Researcher: The target is leucine-rich repeat-containing protein 51-like isoform X1 from Bolinopsis microptera.

Target sequence: MSVKTLNNMAPPLDFSFKNLATLTDSLEEEPRKGTKLKDTELQEGYTDIVTAVRYNNNSIHDLGDLVPSITSLVVNPAAISWLDFSFNDINALDDALLQFPKITTLYLHGNQLMSLNEVKRLSGLPGLRTLTLHGNPLEALDGYRQFVLGTLPSLKQLDFSSVTKQDRADAENWKKLCSKKMKMSKKKKAAE

Starting minibinder: MTKEEVREELKKELKKFRERFGLSDREFEQVTKEALFDLDHLMRLYLGGKFNEEVVERIFNDDNMNSFDRELYYVMKSLIKRLR

Predicted starting complex, target first:
């Protein structure tokens, strides 16, 4: 009789702190072994399903090669649900993220994202529940939190904080205010 | 404690982490920058009344976070509770 619970989850595939400039650089690197916690070798995870990849603390700026990189590294790319890109040089998101529909957790804090329009790309991730975007230039934009929550109504946590009912109400009010401003600006241009 | 005192205490704790986790000079520099960034963010949540210990603990106790992140969180939690 086995007391273990059947679990197909492998430890995260860890490329943190590898001085990567591109995602494909990870194909030339050995991932960090279980960080000494369980001494589980990544090769052992070959028989288990990898669902998490760590790319934090590198110099990655372009996510365009995410699909081919992950496909080369893991047995079942469709199972990826957790990605850490924090502390890189990412200045634009990429629709490559949408090829991983089971993403529930995405860390992007400490990057170079400038535009709130990048957040709209994430609306294609139906299961996204936990997101970080703090420490990007877009955080300083007026209405940052309200826009993110209004664009991503399924989020449960943003920037290490729970999404509250008040947060949702504020996001709705912000959306209405922005819509009113857009209509007033169009009327002003038309009358000129 | 002031924010500055909290930051200095975290730096002291990070030197102990360097020894235990075998961080290279480059890794230690990057980790220190990241840890101070996370600390500053958590302090803003705490002072703003948005720090939910249970939520943040769940995030850092996620199985996909390594033991370094978890231990660092507990150090940061202890320190931010001493803010004035």
């Amino acid at each position: 009789m086995s007391v273990k619970t059947l679990n197909n989850m492998a430890p995260p595939l860890d490329f943190s702190f590898k001085n990567l400039a591109t995602l494909t650089d990870s194909l030339e690197e050995e991932p960090r072994k279980g960080t000494k916690l369980k001494d589980t070798e990544l090769q052992e995870g070959y028989t288990d399903i990898v669902t998490a990849v760590r790319y934090n603390n590198n110099s990655i700026h372009d996510l365009g090669d995410l699909v081919p990189s992950i496909t080369s590294l893991v047995v079942n790319p469709a199972a990826i649900s957790w990605l850490d890109f924090s502390f890189n040089d990412i200045n634009a998101l990429d629709d490559a993220l949408l090829q991983f529909p089971k993403i529930t957790t995405l860390y992007l804090h400490g990057n170079q994202l400038m535009s709130l329009n990048e957040v709209k790309r994430l609306s294609g991730l139906p299961g996204l529940r936990t997101l970080t975007l703090h420490g990007n230039p877009l955080e300083a934009l007026d209405g940052y939190r309200q826009f993110v929550l209004g664009t991503l109504p399924s989020l449960k946590q943003l920037d290490f904080s729970s999404v509250t009912k008040q947060d949702r109400a504020d996001a709705e009010n912000w959306k209405k205010l922005c819509s009113k401003k857009m209509k007033m600006s169009k009327k002003k241009k038309a009358a000129e | 404690m002031t924010k500055e005192e909290v930051r200095e205490e975290l730096k002291k704790e990070l030197k102990k982490f360097r020894e235990r986790f075998g961080l290279s000079d480059r890794e230690f520099e990057q980790v220190t920058k990241e840890a101070l960034f996370d600390l500053d963010h958590l302090m803003r949540l705490y002072l703003g009344g948005k720090f939910n210990e249970e939520v943040v603990e769940r995030i850092f106790n996620d199985d996909n976070m390594n033991s370094f992140d978890r231990e660092l969180y507990y150090v940061m939690k202890s320190l931010i509770k001493r803010l004035r």

Modeller: All structures and outcomes here are computed predictions, with no binding measurements behind them.

Researcher: What does N to K at position 64 of the binder do?

Modeller: It is predicted to destabilize the complex. In this loop, lysine still lies against target P12, A52 and W82, but asparagine's backbone hydrogen bond to target R54 disappears. A new salt bridge from binder R44 to target E139 apparently cannot compensate.

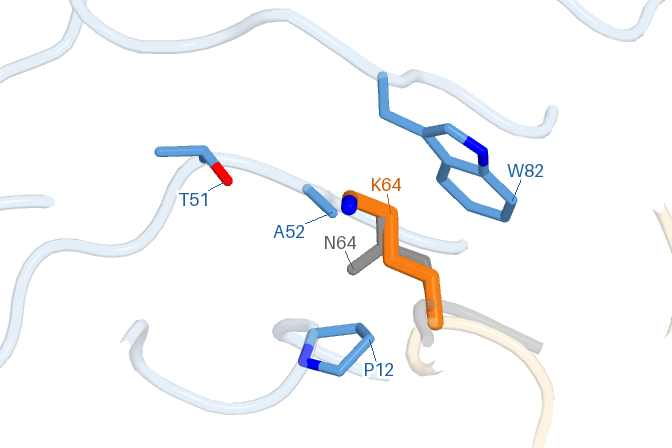
N to K at position 64, with the old side chain gray, the new one orange, and target P12, A52 and W82 blue. Throughout, dashed lines are the polar contacts of just the one model drawn; some don't hold up in repeat predictions, and the text doesn't count them.

Researcher: And D to E at position 62, in the same loop?

Modeller: That variant ranks lower. Aspartate only grazes target W82, whereas the longer glutamate hydrogen-bonds to it, so the contacts don't explain the drop.

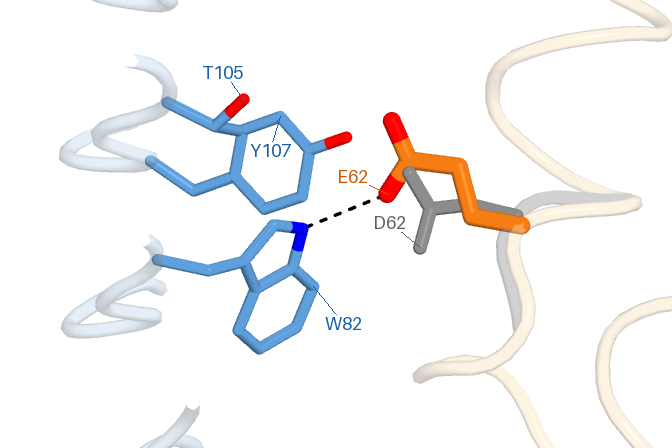
D to E at position 62, with target W82, T105 and Y107.

Researcher: What about H to E at position 41, in helix 2?

Modeller: It ranks far lower, and no reliable binding pose emerges. Histidine sits against target H134, D159 and F160 and hydrogen-bonds to the D159 backbone. Glutamate probably fails because it removes the ring and brings negative charge near that aspartate.

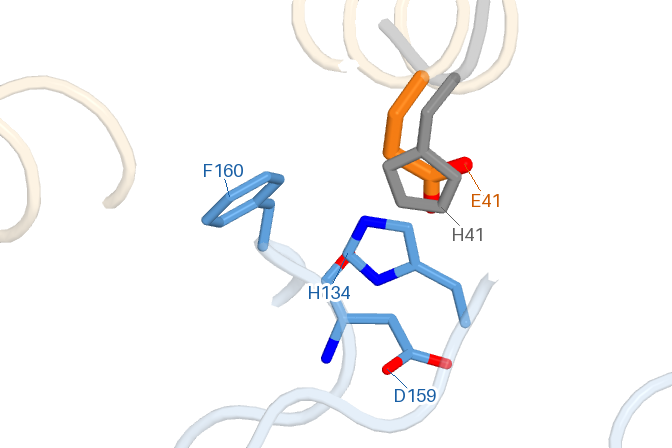
H to E at position 41, with target H134, D159 and F160.

Researcher: How does E to Q at position 27 fare?

Modeller: The mutation is predicted to destabilize the complex. Glutamate, in helix 2, forms a salt bridge with target R32, while neutral glutamine merely brushes target F17. The binder shifts and also loses its D69 salt bridge to target R54, suggesting that the charge at 27 helps position it.

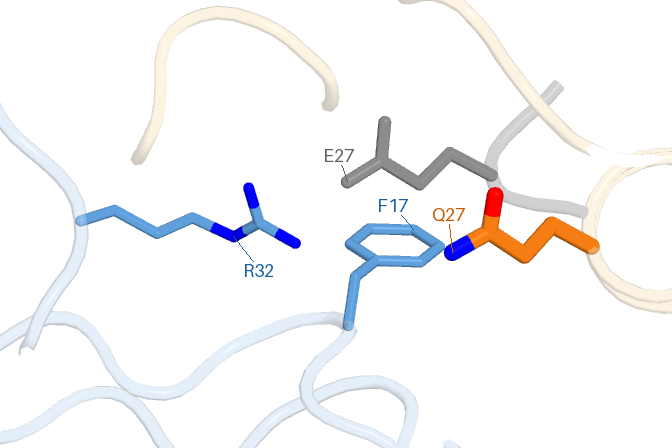
E to Q at position 27, with target F17 and R32.

Researcher: What happens with F to W at position 68, in helix 4?

Modeller: This ranks higher and becomes the parent sequence. Phenylalanine has no consistent target contact, but the larger tryptophan reaches target F17, plausibly burying more of that ring. Binder R26 also gains a hydrogen bond to the F17 backbone.

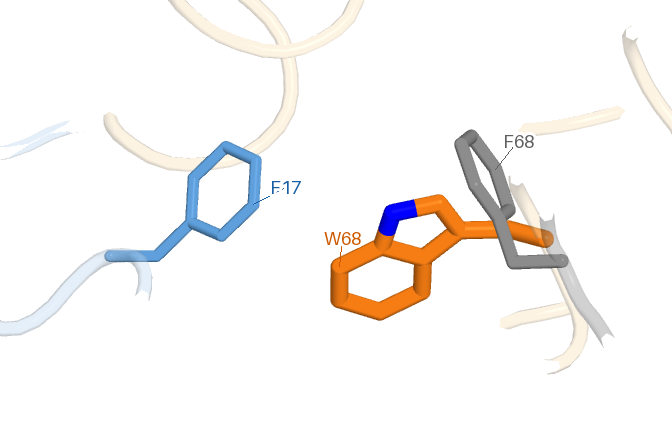
F to W at position 68, with target F17.

Researcher: And L to G at position 42?

Modeller: It is predicted to destabilize the complex severely. Leucine makes only glancing contact with target F160, yet with glycine there, binder H41 and L45 both lose their packing against that ring. Leucine likely supports its neighbours, and flexible glycine may weaken helix 2.

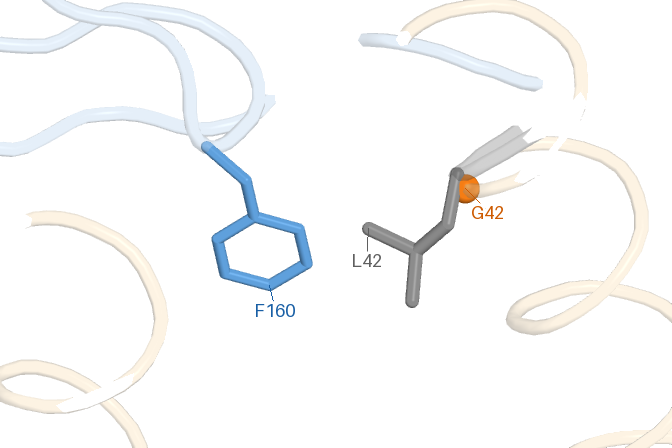
L to G at position 42, with target F160.

Researcher: What about D to V at position 63?

Modeller: The variant ranks below the parent sequence. Either loop residue only skims target P12, so direct contacts explain little. Binder R26 loses its hydrogen bond to the target's F17 backbone, hinting at an indirect effect.

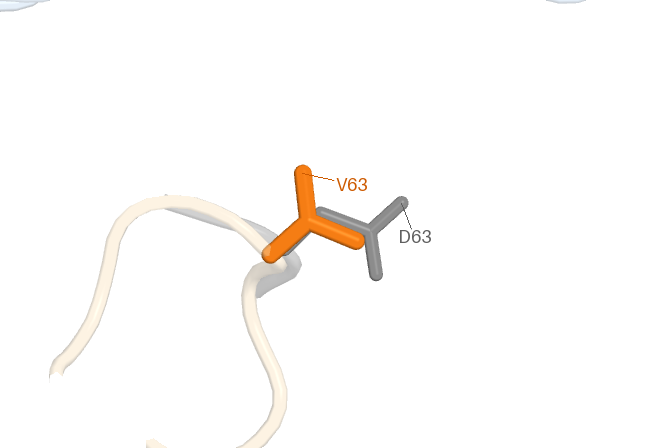
D to V at position 63, with no target residue close enough to draw.

Researcher: How about R to Y at position 26, in helix 2?

Modeller: That is predicted to stabilize the complex, and it is carried forward. Arginine hydrogen-bonds to the target's F17 backbone but sits near the like-charged target R32. Tyrosine removes that likely repulsion, rests on target F17 and N19, and hydrogen-bonds to the N57 backbone. Binder Q30 and M65 gain hydrogen bonds too, although the D69 salt bridge goes.

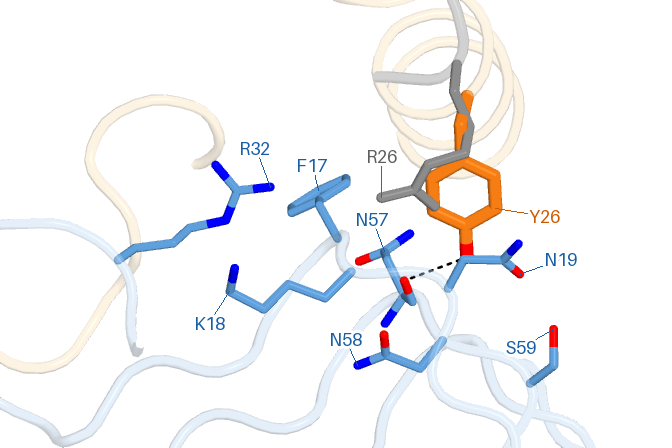
R to Y at position 26, with target F17, N19, R32 and N57.

Researcher: What does N to L at position 66 do?

Modeller: The ranking holds about level, so asparagine stays. This loop residue already leans on target R54, and leucine adds contact with target F17, to no evident benefit.

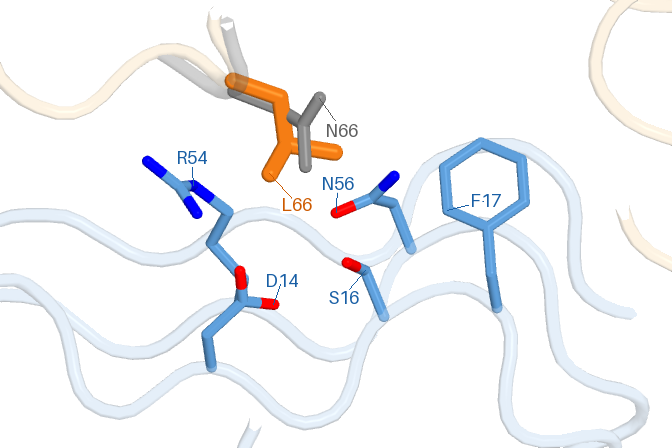
N to L at position 66, with target F17 and R54.

Researcher: And E to M at position 34?

Modeller: It ranks higher, so methionine joins the parent sequence. From helix 2, glutamate lies against target F87, while methionine touches both F87 and F17. A flexible, nonpolar chain probably suits these aromatic rings better than a charge does.

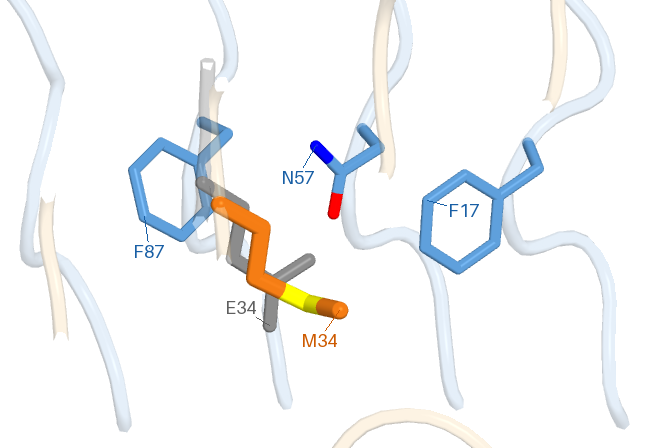
E to M at position 34, with target F17, N57 and F87.

Researcher: What about V to T at position 55, in helix 3?

Modeller: Predicted stability is essentially unchanged, and valine remains. It sits at the fringe of target Q157 and S162. Threonine adds a hydrogen bond to S162, which may be worth little where water can compete.

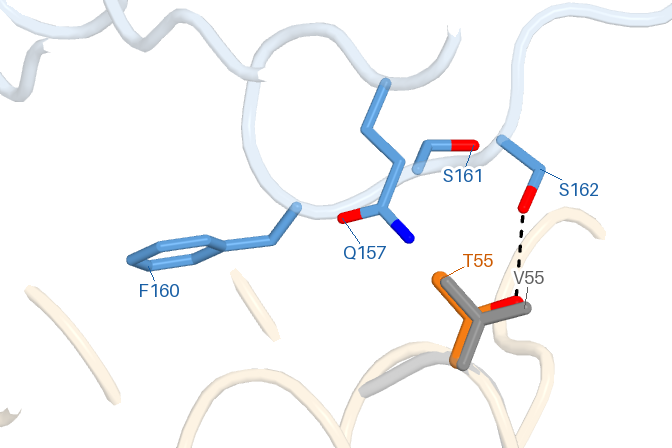
V to T at position 55, with target Q157, F160 and S162.

Researcher: And N to D at position 52?

Modeller: It ranks about the same and is not kept. Neither residue makes lasting contact with the target from this loop, which fits the indifference to added charge.

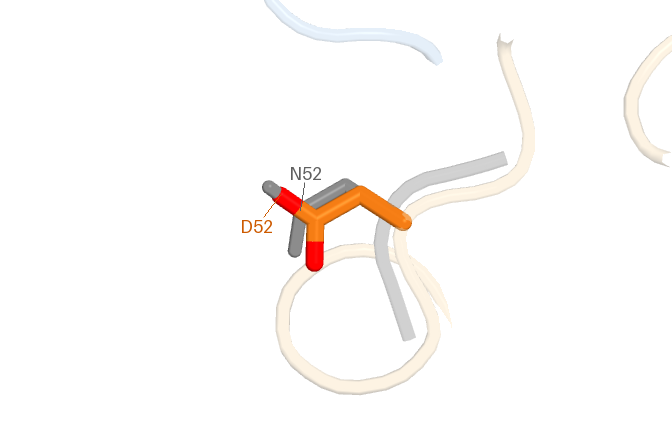
N to D at position 52, with no target residue close enough to draw.

Researcher: How does M to W at position 65 fare?

Modeller: The prediction is a less stable complex. Methionine touches target Y107 and makes a backbone hydrogen bond to target R54. Tryptophan contacts both Y107 and W82, but that bond disappears, as does the one from binder N64. The bulky ring may pull the loop out of place.

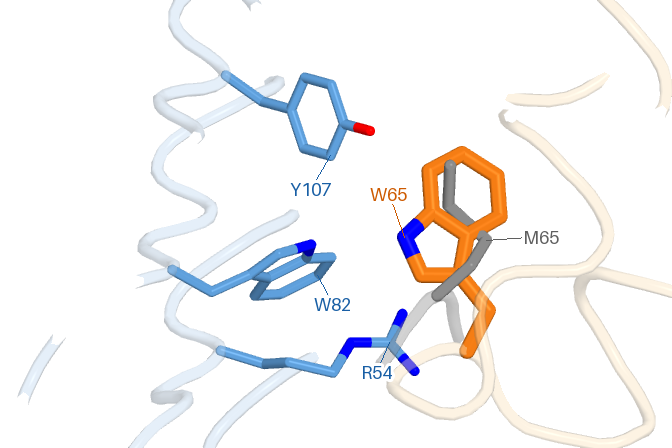
M to W at position 65, with target R54, W82 and Y107.

Researcher: What happens with F to L at position 60, in helix 3?

Modeller: The variant ranks much lower. Phenylalanine packs against target F160, whereas leucine has no stable contact. Further away, binder Q30 loses target N57 and binder F37 loses target H109. The ring seems to help seat the whole binder, which the smaller hydrophobic side chain fails to do.

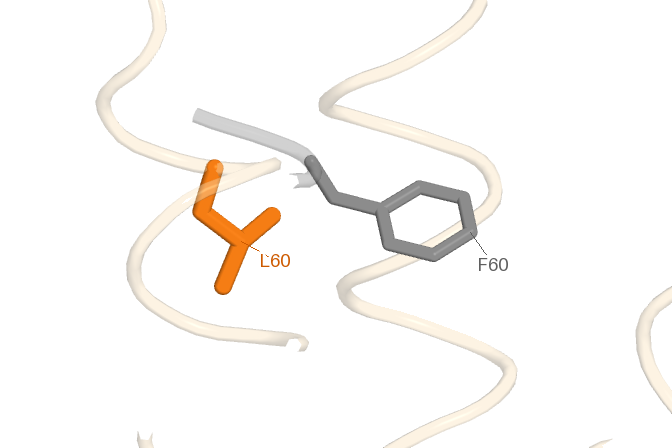
F to L at position 60, with the old binder laid onto the new pose and no target residue close enough to draw.

Researcher: And E to R at position 27?

Modeller: It is predicted to destabilize the complex. The salt bridge to target R32 gives way to two positive charges side by side, and binder Y26 loses its F17 packing and its hydrogen bonds to the target backbone. Since glutamine also ranks lower, negative charge appears to matter here.

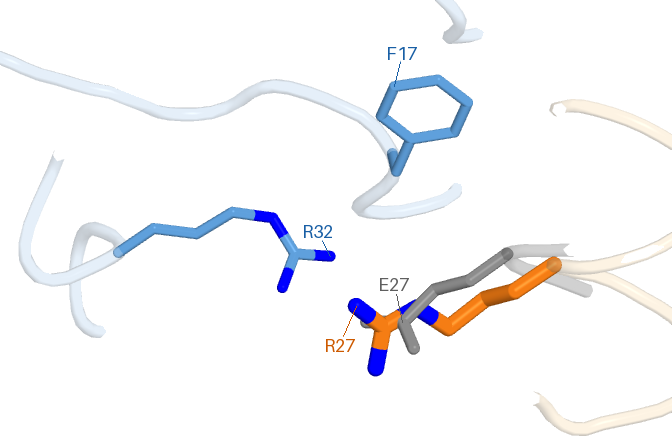
E to R at position 27, with target F17 and R32.

Researcher: What about N to L at position 66, now that binder M34 is present?

Modeller: Again it ranks about level, and the parent sequence stands. Leucine turns asparagine's light contacts with target F17 and R54 into closer packing, but binder M65 loses its backbone hydrogen bond to R54. The effects may cancel.

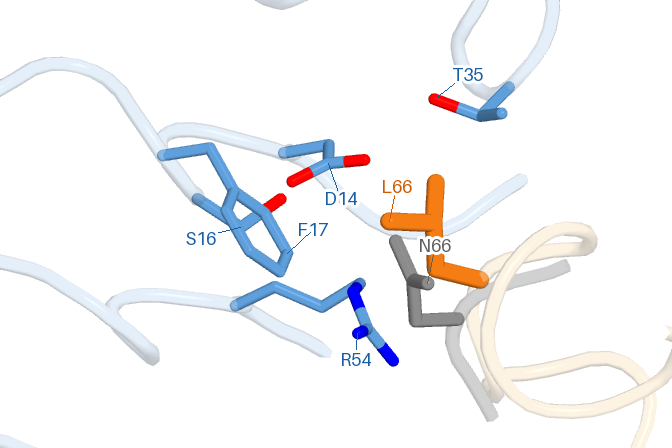
N to L at position 66, with target D14, S16, F17 and R54.

Researcher: And Y to F at position 26?

Modeller: The ranking hardly moves, so tyrosine is retained. Phenylalanine keeps the packing on target F17, K18 and N19 without the hydrogen bonds to the N19 and N57 backbones. The earlier gain therefore probably comes from the ring or the removal of arginine's charge, more than from the hydroxyl.

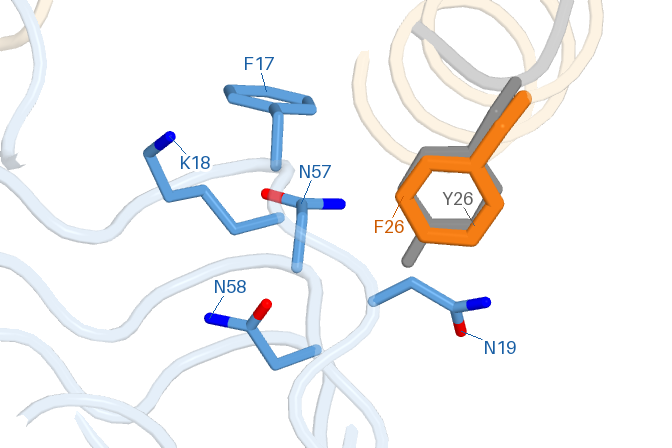
Y to F at position 26, with target F17, K18, N19 and N57.

Researcher: Which design is best overall?

Modeller: The one combining F to W at position 68, R to Y at position 26 and E to M at position 34. It ranks far above the start, with a confidently predicted interface.

Final sequence: MTKEEVREELKKELKKFRERFGLSDYEFEQVTKMALFDLDHLMRLYLGGKFNEEVVERIFNDDNMNSWDRELYYVMKSLIKRLR

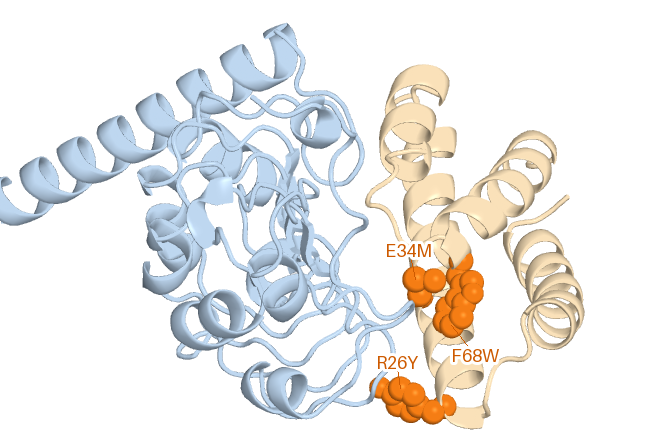
The whole final complex, with the target pale blue, the binder pale orange and the changed side chains as orange spheres.

Researcher: What does this target want from a binder?

Modeller: The predictions favor nonpolar cover around target F17: an aromatic ring at binder position 26, tryptophan at 68, and methionine at 34, which also reaches target F87. Beside that patch, they favor glutamate at 27 to pair with target R32.

Around target F160, they favor keeping binder H41, F60 and the supporting L42. Glutamate at 41, glycine at 42 and leucine at 60 carry the largest predicted penalties.

Near target R54 and W82, they favor leaving binder positions 62 to 65 as they are, with the loop's backbone hydrogen bonds intact. They disfavor extra bulk at 65 and positive charge facing target R32, and offer little reward for an added hydrogen bond at 55 or more packing at 66.